Student: What surface does this nanobody cover on YtkD, a nucleoside triphosphatase from Bacillales?

Target: MKQFLDDHGKKVELAFSKNAFAEEARHVLVLCQYDGNWLLTKHKKRGLEFPGGKREAGETIEDAARREAFEETGAAFDQLEHIAEYKVTEEKGSFVKAVFWGRVKNMEKSDSYFETNGPVLVDGDLLHLRFGPEYSFIMKDQVVQECIKYIQQQQKE

Starting nanobody: QWQLVESGGGLVQAGGSLRLSCTASGFTLSTYYVGWYRQTAGNEREWVANISIGGSTNYADSVKGRFTISRDNAKNTVYLQMNSLKPEDTAVYYCAASRLVGGVVDLYPRYWGQGTPVTVSS

Folding the sequences together gives this model.
Amino acid sequence: MKQFLDDHGKKVELAFSKNAFAEEARHVLVLCQYDGNWLLTKHKKRGLEFPGGKREAGETIEDAARREAFEETGAAFDQLEHIAEYKVTEEKGSFVKAVFWGRVKNMEKSDSYFETNGPVLVDGDLLHLRFGPEYSFIMKDQVVQECIKYIQQQQKE
Amino acid sequence: QWQLVESGGGLVQAGGSLRLSCTASGFTLSTYYVGWYRQTAGNEREWVANISIGGSTNYADSVKGRFTISRDNAKNTVYLQMNSLKPEDTAVYYCAASRLVGGVVDLYPRYWGQGTPVTVSS
Repeated sequence: MKQFLDDHGKKVELAFSKNAFAEEARHVLVLCQYDGNWLLTKHKKRGLEFPGGKREAGETIEDAARREAFEETGAAFDQLEHIAEYKVTEEKGSFVKAVFWGRVKNMEKSDSYFETNGPVLVDGDLLHLRFGPEYSFIMKDQVVQECIKYIQQQQKE
Repeated sequence: QWQLVESGGGLVQAGGSLRLSCTASGFTLSTYYVGWYRQTAGNEREWVANISIGGSTNYADSVKGRFTISRDNAKNTVYLQMNSLKPEDTAVYYCAASRLVGGVVDLYPRYWGQGTPVTVSS
């Protein structure tokens, strides 16, 4: 269990396991790789970020991860692994996000990527690049850093 | 005034090789991220390979080890060397150029060449 503050001063608790919290995860964050390169989307309001969103009624949390990634990037996965969960605590309550690691099998081009302007590939060191003005605040917090480092460590093994 | 022109396509037997060229006119290609894409009838364009401004390359799994993208800035040209060709590589091949912003490039560029057809017979 790792604990830290996000960019807005909210408490974050991060665990590299499924079902880490009493609350069910109702949101997803999907760290997508296409041929070993990070795949992001261009959110129309927030900027460059990994795909994600809320679970809909009748979906498993994995269903939501597959749906959000496909809607926002067109990605379909060879592997999609639930690697972590994190809880954000505010004065008004808390919520839990599930973090998935997805290895893209193929991409389907779409006429609409819903809330985004479609997929982009990272050329360079995302751990450094994510602080740029083009990037969503989501990409700038410690959760993304810790998850990227975790994935990089797993790929060494 | 801006043009990307692909050349080098044709008919080749399975196991053979072709070298495609993508030449820019009206602008300097050396300051652009360049990708190769391919399209079969009735399907969307599929990303194949790309080369960054700094020369870093990436390849789709289906072509890795067989295709090599390279850049010759003096000739304002990017190449795709295609070896060990398979019938599945039959497509119209397109090049496209994009600017790199924020360390990312669009998977689907806006500016495209006209395409060069490649047919690989079995």

Tutor: It covers strands and loops around target residues Tyr34 to Asn37 and Pro119 to Asp123. Every structure and binding outcome here is computed, not measured. Numbering is sequential along each chain, without an antibody scheme.

Student: Binder Leu100, in CDR3, grazes target Asp123. Can L100S be regarded as beneficial?

Tutor: Yes, predicted binding improves, making this the baseline. Ser100 hydrogen-bonds to Asp123, and a hydroxyl probably suits that carboxylate better. The pose also shifts, adding hydrogen bonds from binder Tyr33 and Asn50 to target Asn37 and the Asp35 backbone, respectively.

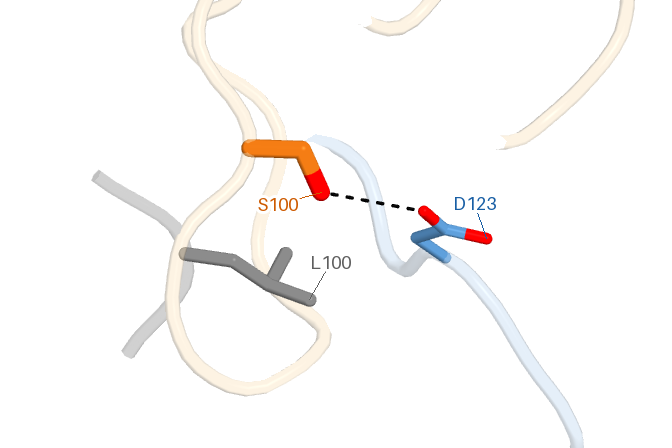
L100S beside Asp123, with the old side chain gray, the new one orange and target residues blue. Each close-up shows one of several predicted models, with close polar atoms joined by dashes; some don't hold up in repeat predictions, and the text doesn't count them.

Student: Binder Asn58, in CDR2, rests on target Gly36. Would N58F leave binding unaffected?

Tutor: No, predicted binding drops. Phenylalanine only brushes target Gly36 and Asn37, perhaps too bulky to settle there.

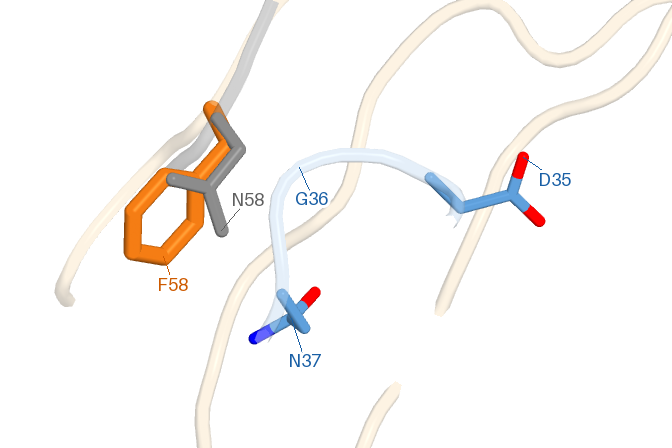
N58F near target Asp35, Gly36 and Asn37.

Student: CDR2's Ser52 skims target Asp123, while CDR3's Leu107 nestles against target Tyr34, Met107, Pro119 and Leu121. S52A/L107D would impair recognition. True?

Tutor: True, predicted recognition suffers greatly, and no reliable pose emerges. A charge in that hydrophobic patch is the likely problem, though neither change is isolated.

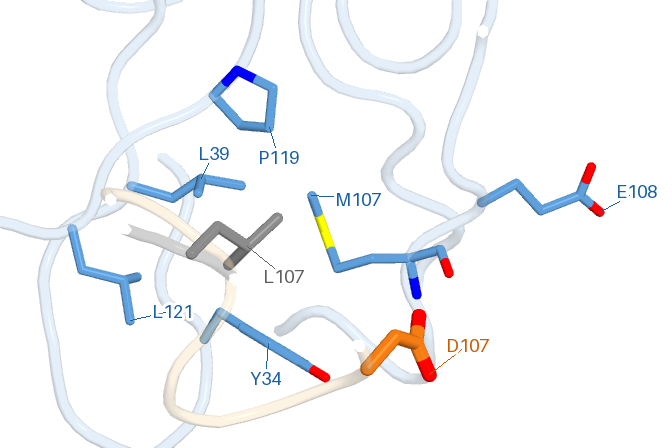
L107D laid onto the baseline pose, near target Tyr34, Met107, Pro119 and Leu121.

Student: In CDR3, Ser100 bonds to target Asp123 and Val104 touches target Val120. How would S100L/V104Y change the interaction?

Tutor: It is predicted to weaken sharply, leaving the binder's placement uncertain. Leucine gives up the helpful hydroxyl, and tyrosine may be too large.

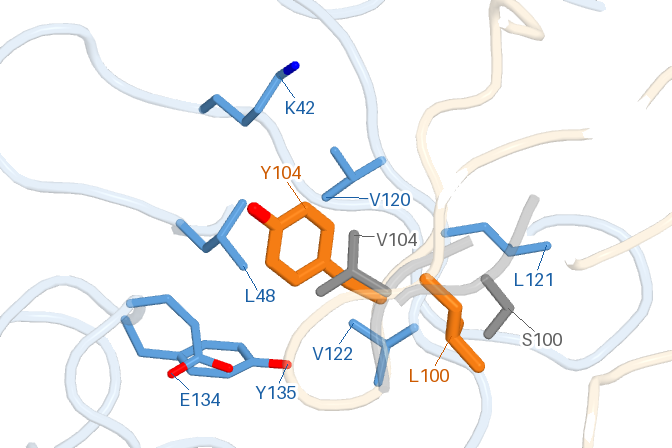
S100L/V104Y with target residues including Leu48, Val120 and Tyr135.

Student: Would L107F be beneficial, enlarging the binder leucine that occupies the target's hydrophobic patch?

Tutor: No, it is inconsequential in the predictions, so leucine stays. Phenylalanine keeps the same partners and adds target Leu39, suggesting the patch accepts a ring without rewarding it.

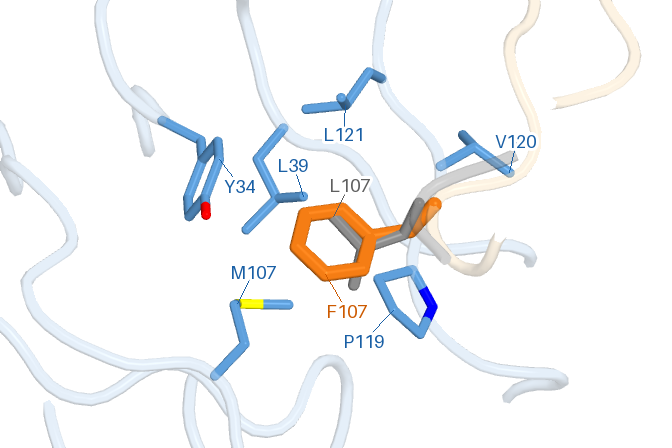
L107F among target Tyr34, Leu39, Met107 and Leu121.

Student: CDR2's Asn50 hydrogen-bonds to target Asn37 and the Asp35 backbone, and binder Val104 meets target Val120. Would N50F/V104I leave binding unaffected?

Tutor: No, computed binding falls steeply, with no dependable pose. Phenylalanine cannot make those bonds, and isoleucine may crowd its site. Either could be responsible.

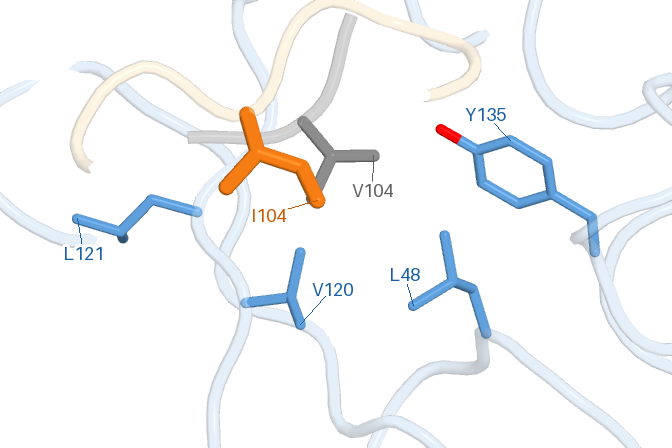
V104I near target Leu48, Val120, Leu121 and Tyr135.

Student: CDR3's Val105 pairs backbones with target Leu121 and touches it and Asp123, while binder Leu107 fills the hydrophobic patch. V105R/L107D would impair recognition. True?

Tutor: True, severely so in the prediction, which gives no trustworthy pose. Aspartate in a nonpolar site is again suspect, although arginine may contribute.

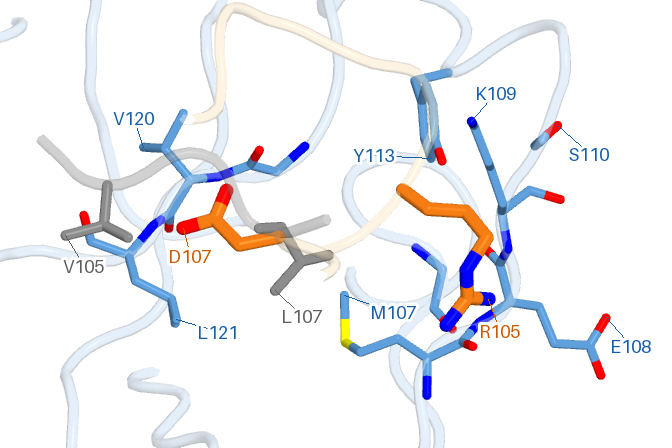
V105R/L107D laid onto the baseline pose, near target Met107, Pro119 and Leu121.

Student: How would S100K/V105I change the interaction, given binder Ser100's bond to target Asp123 and binder Val105's contacts with target Leu121 and Asp123?

Tutor: It is expected to weaken. Lys100 forms a salt bridge with Asp123 and Ile105 keeps the backbone pairing, but binder Asn50 loses its bond to target Asn37. That loss may outweigh the new attraction.

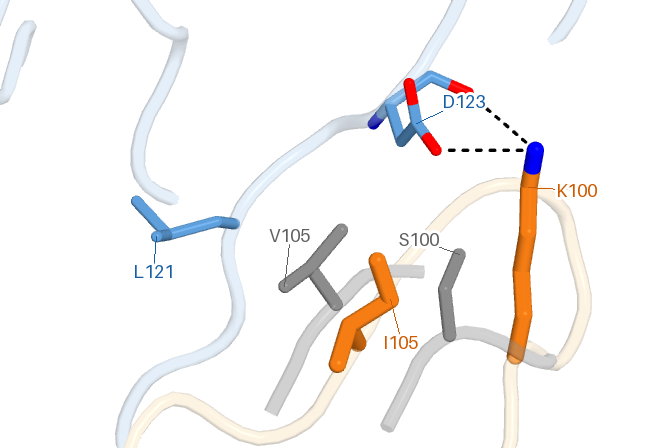
S100K/V105I beside target Leu121 and Asp123.

Student: CDR1's Tyr33 hydrogen-bonds to target Asn37 and leans on Asp123, which CDR2's Ile53 hardly reaches. Can Y33F/I53T be considered beneficial?

Tutor: Yes, the predicted gain is large, and both join L100S in the baseline. Thr53 sits against Asp123, hydrogen-bonding through backbone and side chain, while Phe33 rests on Asn37 without the former bond. Another hydroxyl for Asp123 plausibly helps, but this step cannot divide the credit.

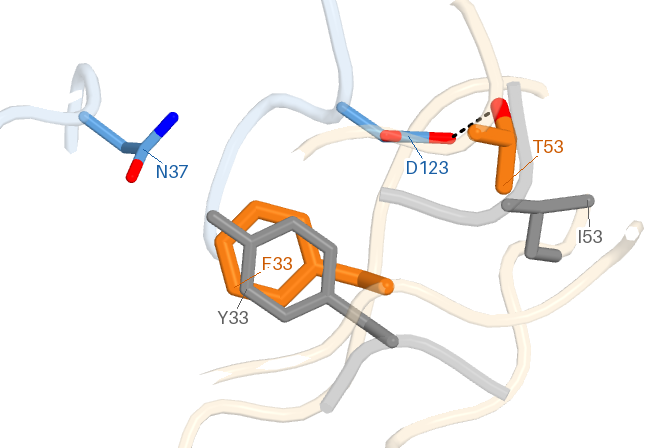
Y33F/I53T beside target Asn37 and Asp123.

Student: Binder Asn50 bonds to target Asp35 and Asn37, and binder Thr53 to target Asp123. Is it true that N50F/T53V would leave binding unaffected?

Tutor: No, modelled binding drops greatly. The pose shifts, Phe50 lies against Asn37 and Asp123, and Val53 has no stable contact. Binder Asp61 also loses its salt bridge to target Arg103. Stripping polar groups from both positions probably explains the drop.

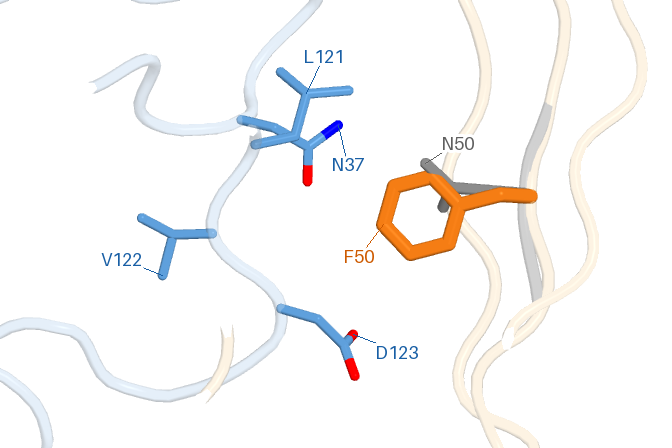
N50F near target Asn37 and Asp123, with the old binder laid onto the new pose.

Student: Binder Val104 now touches target Val120 and Leu121. V104H would impair recognition. True?

Tutor: True, predicted recognition is much poorer. Histidine keeps Val120 but trades Leu121 for target Leu48. Every replacement tried here is larger than valine, so size may matter, though only histidine is tested alone.

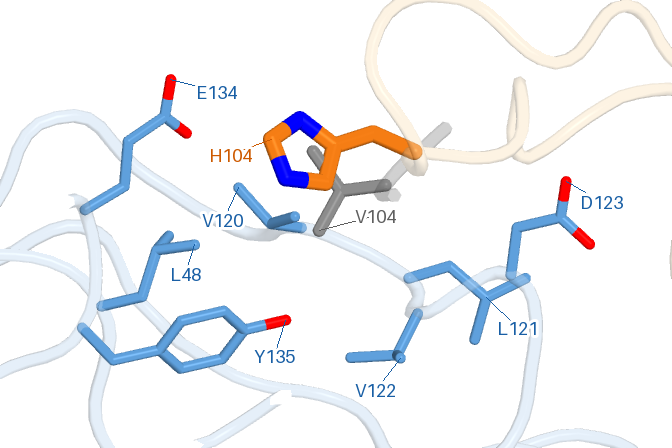
V104H near target Leu48, Val120 and Leu121.

Student: How would N58K change the interaction where binder Asn58 meets target Gly36?

Tutor: It would weaken it, by prediction. Lysine bonds to the Gly36 backbone, but binder Thr53 and Ser100 lose some contact with target Asp123, possibly a poor trade.

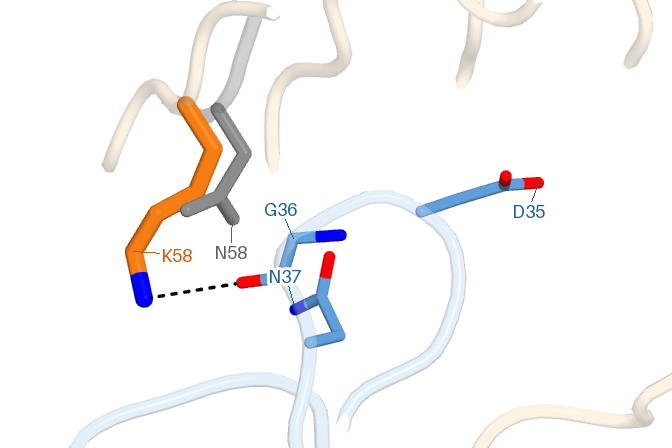
N58K beside target Asp35, Gly36 and Asn37.

Student: At that same contact with target Gly36, can N58Y be regarded as beneficial?

Tutor: No, it is predicted to be detrimental. Tyrosine adds contact with target Asn37 and a bond to the Gly124 backbone, so its contacts don't explain the result. All three larger replacements fare worse, suggesting a preference for compact asparagine.

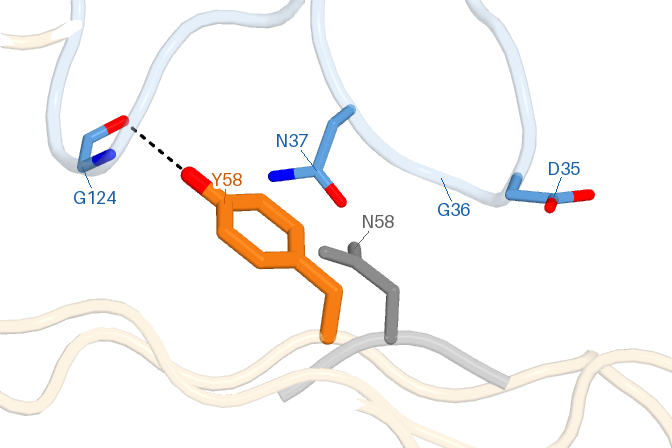
N58Y near target Gly36, Asn37 and Gly124.

Student: N50G removes the binder side chain that bonds to target Asp35 and Asn37. Would binding be unaffected?

Tutor: No, predicted binding falls sharply. Glycine makes no lasting target contact, and since this change stands alone, it suggests those hydrogen bonds matter.

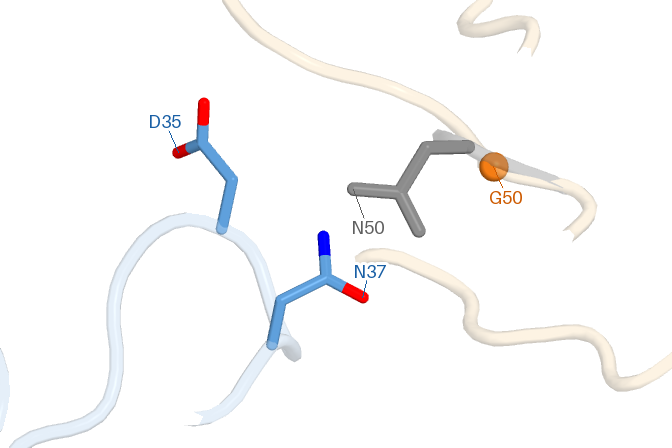
N50G beside target Asp35 and Asn37.

Student: Binder Phe33 rests on target Asn37, and binder Val105 lies along target Leu121. F33L/V105I would impair recognition. True?

Tutor: Not true; predicted recognition improves, and both enter the baseline. Leu33 only grazes target Asn37 and Asp123, while Ile105 keeps valine's contacts. Binder Tyr37 gains a hydrogen bond to target Asp35, and binder Asn58 one to the Gly36 backbone. The binder may sit better against that loop, though neither change can be credited alone.

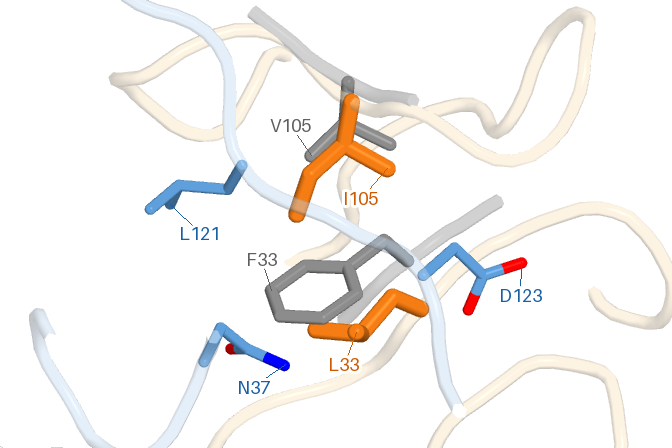
F33L/V105I near target Asn37, Leu121 and Asp123.

Student: Which design ranks highest overall?

Tutor: The one carrying Y33L/I53T/L100S/V105I, predicted to bind far better than the start, with a confidently modelled interface.

Its sequence: QWQLVESGGGLVQAGGSLRLSCTASGFTLSTYLVGWYRQTAGNEREWVANISTGGSTNYADSVKGRFTISRDNAKNTVYLQMNSLKPEDTAVYYCAASRSVGGVIDLYPRYWGQGTPVTVSS

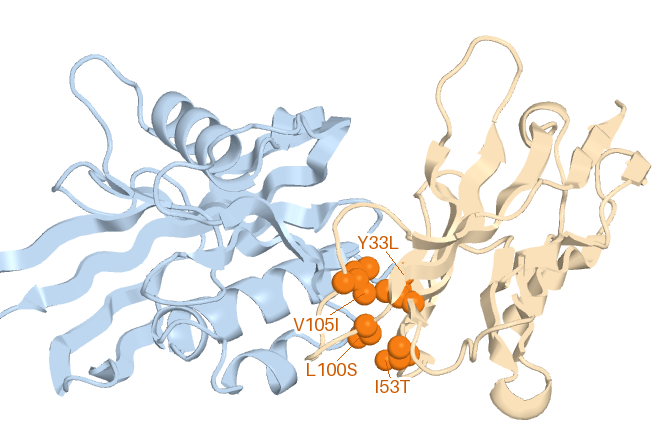
The whole final complex, with the target pale blue, the binder pale orange and side chains that differ from the start as orange spheres.

Student: What does this target want from a binder?

Tutor: The predictions favor small hydroxyl side chains at binder positions 53 and 100, around target Asp123. Against target Asp35 to Asn37, they favor asparagines at binder positions 50 and 58, supported by framework Tyr37 and Trp47. Binder position 33 need not hydrogen-bond; leucine serves alongside Ile105.

In CDR3, they favor backbone pairing with target Leu121 and Asp123, compact valine at 104, and leucine or phenylalanine at 107 for the hydrophobic patch. They argue against larger residues at 58 or 104, losing Asn50's hydrogen bonds and, from paired changes only, aspartate at 107 or lysine at 100.